# Substitutions in a minibinder against a bacterial (R)-specific enoyl-CoA hydratase

The target is a bacterial (R)-specific enoyl-CoA hydratase, an enzyme that adds water to the double bond of enoyl-CoA thioesters. The site comprises an exposed strand, the loop that continues from it, and neighbouring helices and loops.

Target sequence: MPSGRYFEDFETSATLRHWPGKTVTEYDHHLFCLLTMHCHPLHLDHHYAQSATRWQRPLVTSAYVFSLLCGLSARDITGQAITHLSFGSFCHPAPVFHGDTLYAQTRVLTMRDPSPSKRGGEVHAETSGHKQDGTLVYSFTRRLIVNKRCPARPATEPRAAAEPDR

Starting minibinder, 89 residues: GPLTPYEQLEQRIRDLIEQFAPGLTPEDQEEARRILEQILAKAAKVDKSDPGKLKLDVELKSDGSPSGKALQELGLQMEGAAFDYANQD

The two are predicted to dock like this:
């Protein structure tokens, strides 16, 4: 099998600390903004940001941080993912600036096996990012369907305990 | 007169919803408007000295349809607009 965790490799309440981190450069952030048309002057116009923010400098977009956290976590949690069912619970407690190094971590909140014979199980997790000094800068939750390594035969294994299906 | 930052936030999100609306089912359009209402209610009360208090309690679901995927993208763009508002004076 290629890289990535199968459903059985996740553990409820475990925290996965993704490595390496990424230093956010002005070049990378500006390129992202231009490629994705995130044109608000808060992110691109140093003169505007100096008077329009208490930080007196441009802020890194939440879209960039979200995208980066998805990328930093991908090797560890989405390599065997079939699909993302949802994203939610967005929170950005502190700003990110050019020069900050971000690290991602993912905490497994709950797991649900819809049927032992199904090829995938549901993982509900919180992915968060922090600066090199530990400051939390962004968090979100997601629900993903992840391939099982070995789906059970239908009649031979009790269904694992899980949160009720919505 | 010129729009206040709060009025700019509302207009920006309404423009995003209008941009995405042709690709959304009626149910997904209503969900987008519900997210707008939450954002505006929270933005009206945000303490800009602590913008991390602007937390969005939404879940952007996808059933794999084109509409569901478009709603997720729209919701992320609305989150970005709320972030910008919380961090400007």
């Amino acid at each position: 099998m290629p890289s990535g965790r199968y459903f059985e490799d996740f553990e409820t309440s475990a925290t996965l600390r993704h490595w390496p981190g990424k230093t956010v450069t002005e070049y990378d952030h500006h390129l992202f903004c231009l490629l994705t048309m995130h044109c608000h002057p808060l992110h691109l116009d140093h003169h505007y940001a100096q008077s329009a923010t208490r930080w007196q400098r441009p802020l890194v977009t939440s879209a960039y941080v979200f995208s980066l956290l998805c990328g930093l976590s991908a090797r560890d949690i989405t390599g065997q993912a079939i699909t993302h069912l949802s994203f939610g619970s967005f929170c950005h407690p502190a700003p990110v600036f050019h020069g900050d190094t971000l690290y991602a971590q993912t905490r497994v909140l709950t797991m649900r096996d819809p049927s032992p014979s199904k090829r995938g199980g549901e993982v509900h997790a919180e992915t968060s990012g922090h600066k090199q000094d530990g400051t939390l800068v962004y968090s979100f939750t997601r629900r993903l369907i992840v391939n099982k390594r070995c789906p059970a035969r239908p009649a031979t294994e009790p269904r694992a305990a899980a949160e009720p299906d919505r | 007169g010129p729009l206040t930052p709060y009025e700019q936030l509302e207009q920006r999100i309404r423009d995003l919803i209008e941009q995405f609306a042709p690709g959304l089912t009626p149910e997904d359009q209503e969900e987008a408007r519900r997210i707008l209402e939450q954002i505006l209610a929270k933005a009206a009360k945000v303490d800009k000295s602590d913008p991390g208090k602007l937390k969005l309690d939404v879940e952007l679901k996808s059933d794999g349809s084109p509409s569901g995927k478009a709603l997720q993208e729209l919701g992320l763009q609305m989150e970005g607009a709320a972030f910008d508002y919380a961090n400007q004076d």

In the starting design, binder L56, V58, L60 and S62 form backbone hydrogen bonds with target F90, S89, F87 and L85, respectively. The binder's third helix lies against target L42, H43, L59, S62, F66, F90 and H92, while binder loops reach target A52, T53 and R54. All structures and outcomes here are computed, and none has been tested experimentally. Each candidate is built on and compared with the baseline, the best design up to that point.

## E79D

Binder E79, in the third helix, hydrogen-bonds to target S62 and H92 and rests against F90. The E79D variant shows much poorer predicted binding, and no reliable placement on the target emerges. Aspartate keeps the charge on a shorter side chain, which may strand a carboxylate near the ring of target F90 without suitable partners.

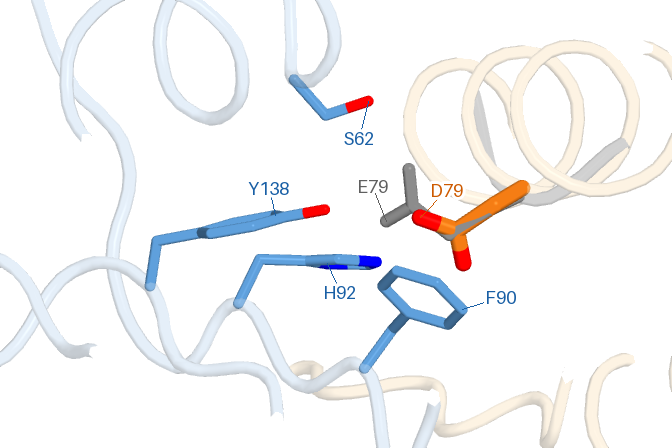
E79D overlaid on the baseline pose, with the old side chain in gray, the new one in orange and target S62, F90, H92 and Y138 in blue. Only one of the repeated predictions is pictured each time, with dashes for its possible hydrogen bonds; a bond that most other predictions lack is treated as absent in the text.

## L54R and L60F

Binder L54, in a loop, grazes target F90 and H92, while strand residue L60 pairs with the backbone of target F87 and contacts F90. Predicted affinity following L54R and L60F turns out far lower, with no well-defined complex. Phenylalanine may crowd the paired strands, or arginine may be poorly accommodated near the aromatic surface, but the effects cannot be separated.

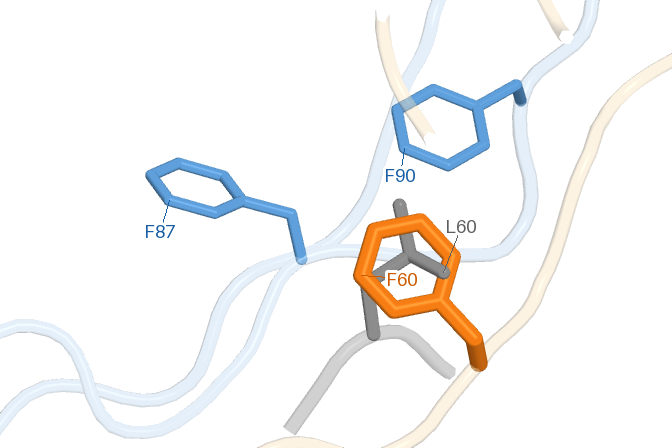
L60F overlaid on the baseline pose, beside target F87 and F90.

## D84T

Binder D84, in the third helix, sits against target L42 and H43 and hydrogen-bonds to the latter. In modelled binding, the D84T variant is severely impaired, and its position on the target is uncertain. Threonine lacks the carboxylate and branches close to the backbone, so it may compromise both the polar contact and the helix.

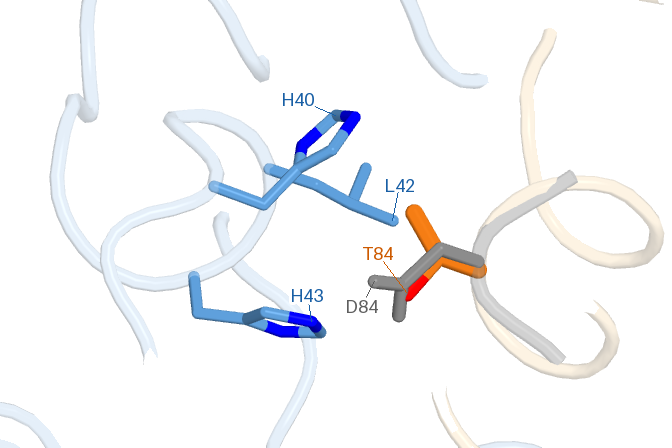
D84T overlaid on the baseline pose, near target H40, L42 and H43.

## L60G

This candidate removes the binder L60 side chain, which contacts target F90 beside the backbone pairing with F87. L60G puts predicted binding below the baseline.

G60 only brushes target S86. Binder V58 loses its contacts with target S89 and F90, and binder E59 loses its hydrogen bond to S86. New contacts from binder Q72 to target S86 and F87, and from binder F83 to target P95, apparently fail to compensate. Leucine probably helps hold the whole segment in register.

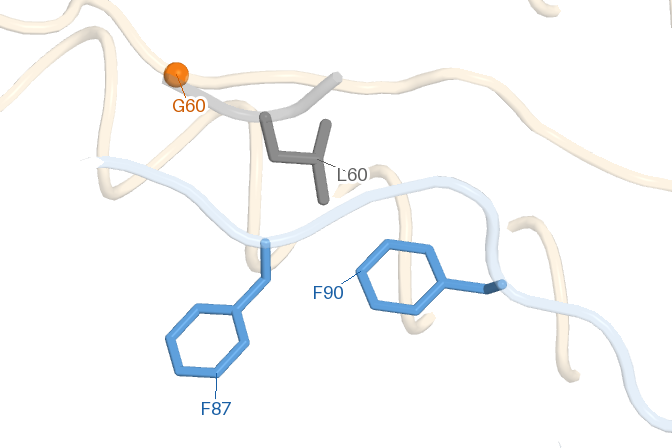
L60G with target F87 and F90.

## L36A

Binder L36 lies in the second helix and has no persistent contact with the target. With L36A, binding is predicted to rise, and this candidate becomes the baseline. A36 makes no lasting contact either, so the interface does not explain the gain. Alanine favors helices and may improve the binder's own fold.

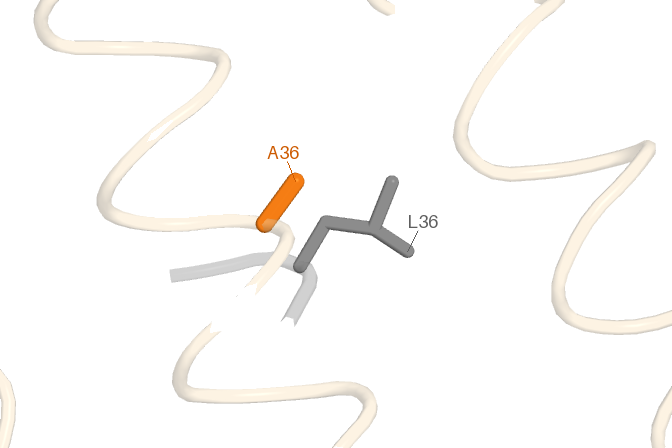
L36A, with no target residue close enough to be drawn.

## D50V

Binder D50 is a loop residue in marginal contact with target R54. The D50V change sharply decreases the binder's computed affinity. V50 has no stable target contact, and the backbone of binder S49 loses its hydrogen bond to target R54. Aspartate may shape this loop or complement the nearby arginine's charge, roles that valine is ill suited to fill.

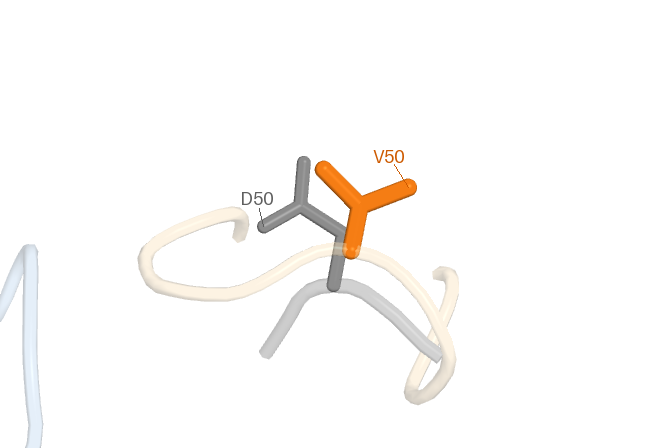
D50V, with no target residue within drawing range.

## D50Y

Here tyrosine replaces the same binder aspartate, at the fringe of target R54. The D50Y variant shows far poorer predicted binding and yields no dependable complex. The similar outcomes with an aliphatic and an aromatic replacement suggest that the loop needs aspartate's small, charged side chain.

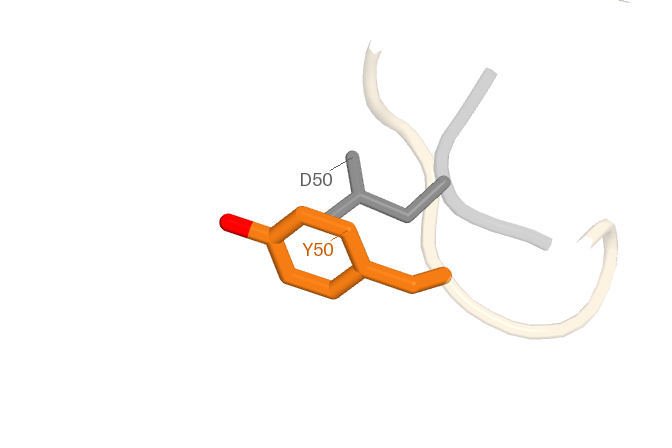
D50Y overlaid on the baseline pose, with no target residue near enough to show.

## F83T

In the baseline, binder F83 projects from the third helix onto target F90, C91 and H92. Modelled affinity following F83T turns out lower. T83 touches and hydrogen-bonds to target H92, and binder D89 gains a hydrogen bond to the backbone of target R54. These polar additions seem not to replace the ring's broad packing against target F90 and C91.

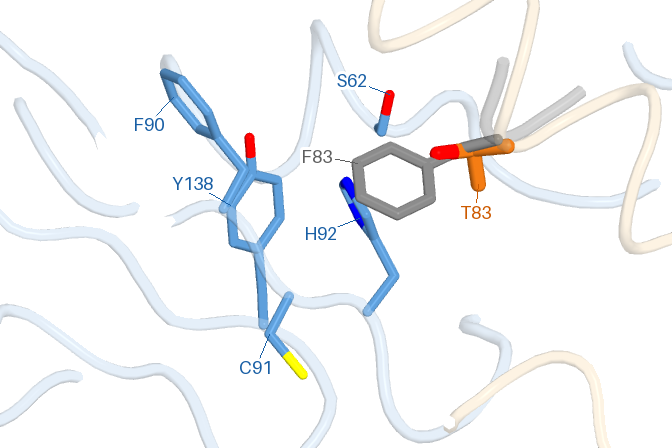
F83T with target S62, F90, C91, H92 and Y138.

## G52Y and D57A

Both binder positions lie in a loop, G52 skimming target C91, H92 and P93, and D57 lightly touching target S89. Predicted binding of the G52Y and D57A variant is greatly impaired, and no convincing bound arrangement results. The loop may depend on glycine's conformational freedom or aspartate's polarity, although neither substitution is tested alone.

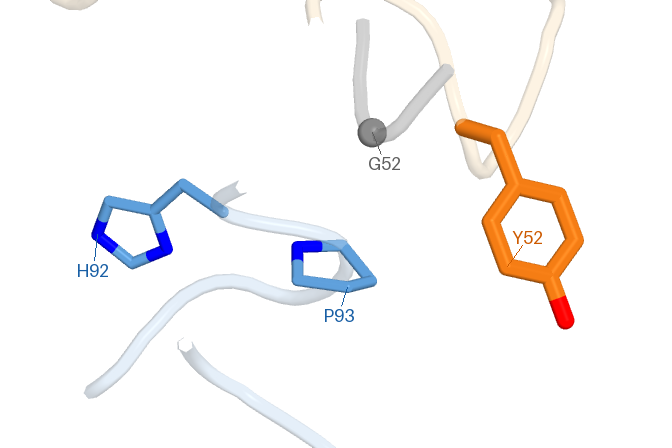
G52Y overlaid on the baseline pose, near target H92 and P93.

## E59N and N87I

Binder E59, in the strand, contacts and hydrogen-bonds to target S86 and forms a salt bridge with R143. Binder N87, in the third helix, meets target W55 and L59. Together, E59N and N87I put computed binding far below the baseline, leaving the complex poorly defined. Loss of negative charge at position 59 or an awkward fit of branched isoleucine at position 87 could be responsible.

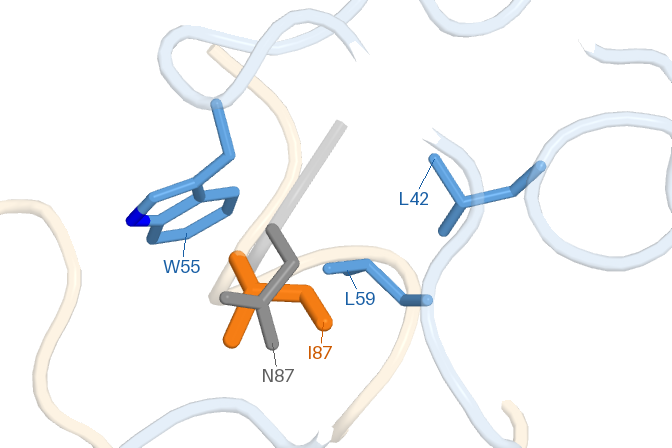
N87I overlaid on the baseline pose, near target L42, W55 and L59.

## L76I and N87Y

Both substitutions fall in the binder's third helix, where L76 lies against target F66 and F90, and N87 against target W55 and L59. With L76I and N87Y, modelled binding rises, and both join L36A in the baseline.

I76 keeps the same partners. Y87 retains target W55 and L59, extends over H92, A94 and P95, and hydrogen-bonds to the backbone of H92, P93 and A94. Binder E59 loses its salt bridge with target R143. A large ring with a polar tip plausibly suits this mix of nonpolar side chains and exposed backbone, though this candidate alone cannot apportion the gain.

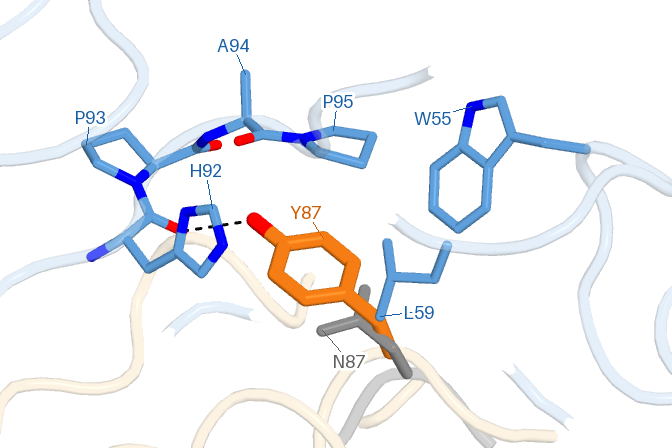
N87Y with target W55, L59, H92, P93, A94 and P95.

## I76L

This candidate restores leucine at binder position 76, where isoleucine contacts target F66 and F90. The I76L change leaves predicted affinity about the same, and the baseline keeps I76.

Leucine meets the same rings. Binder P51 and L56 gain packing with target W55 and F90, respectively, and the salt bridge to target R143 returns. Binder Y87 loses its bond to target P93, and binder D89 separates from target A52. Since either isomer serves, the preceding gain is attributable mainly to N87Y.

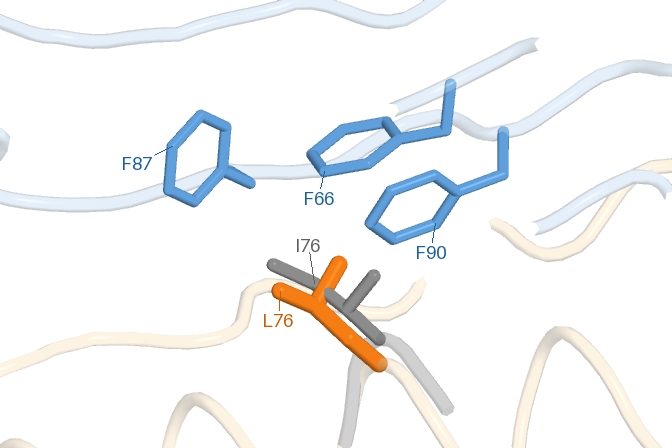
I76L with target F66, F87 and F90.

## E59R

Binder E59 now touches and hydrogen-bonds to target S86, without a salt bridge. The E59R variant shows much poorer computed binding and cannot be placed with confidence. Target R143 remains nearby, so repulsion between the arginines is a likely cause. A preference for negative charge would also fit the candidate containing E59N.

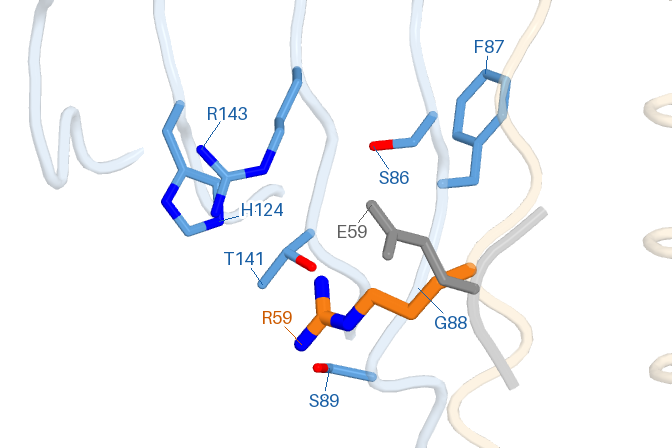
E59R overlaid on the baseline pose, with target residues including S86, G88, S89 and R143.

## L60V

Valine here replaces binder L60, which pairs with the backbone of target F87 and leans on F90. Predicted affinity following L60V turns out far lower. V60 keeps the backbone hydrogen bond but no longer reaches target F90. Together with L60G, this suggests that strand pairing needs the support of leucine's side chain. The contacts do not explain why valine costs more than glycine does against an earlier baseline.

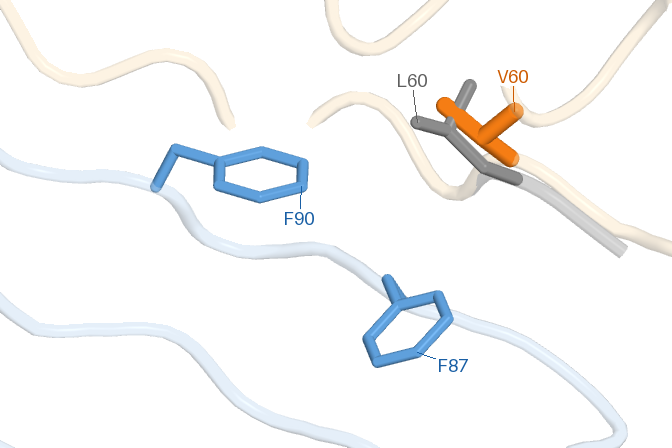
L60V with target F87 and F90.

## E79V

In the current baseline, binder E79 rests against target F90 without the hydrogen bonds it has in the starting design. In modelled binding, the E79V variant is improved, and it becomes the baseline.

V79 keeps the contact with target F90. Binder P51 and L60 gain packing with target W55 and F87, respectively, and the backbone of binder Y87 bonds to target W55. Hydrogen bonds from binder E59, D84 and D89 to target S86, H43 and A52, respectively, are lost. Valine probably covers the aromatic surface without the cost of burying a charge, an interpretation that also fits E79D.

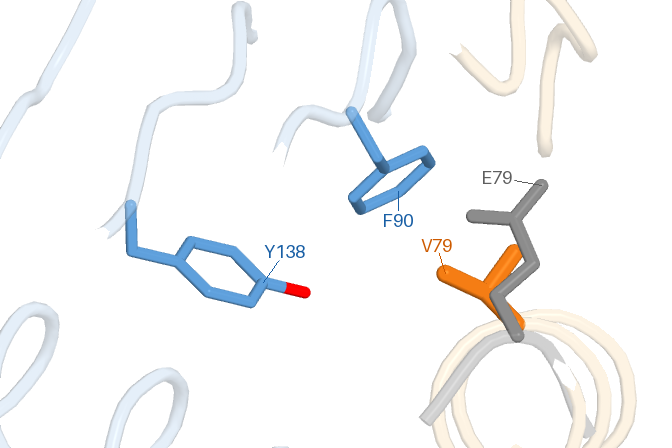
E79V with target F90 and Y138.

## L36A, L76I, E79V and N87Y together

The best design of the series carries these four substitutions. It is predicted to bind far better than the starting design, and its interface is modelled with confidence.

Final sequence: GPLTPYEQLEQRIRDLIEQFAPGLTPEDQEEARRIAEQILAKAAKVDKSDPGKLKLDVELKSDGSPSGKALQELGIQMVGAAFDYAYQD

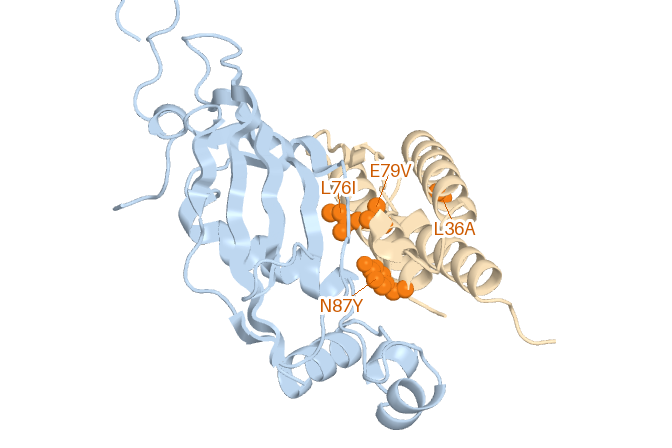
The whole final complex, with the target in pale blue, the binder in pale orange and side chains that differ from the start as orange spheres.

## What the target wants from a binder

The predictions favor backbone pairing with target L85, F87 and F90, supplied by binder S62, L60 and L56. Within this binder segment, they favor leucine at position 60, long enough to reach target F90, and glutamate at position 59, near target R143.

Along the binder's third helix, they favor nonpolar side chains over target F66, F87 and F90: leucine or isoleucine at 76, valine at 79 and phenylalanine at 83. Binder position 84 does better with aspartate than threonine, and in the final design it hydrogen-bonds to target S62. Tyrosine at binder position 87 links target W55 and L59 to the loop from H92 to P95. With little or no direct contact, binder A36 and D50 are also preferred.

The predictions disfavor a smaller residue at binder position 60, positive charge at 59, aspartate at 79, threonine at 83, and valine or tyrosine at 50. The pairs L54R with L60F, G52Y with D57A, and E59N with N87I are also disfavored, although their individual effects remain unresolved.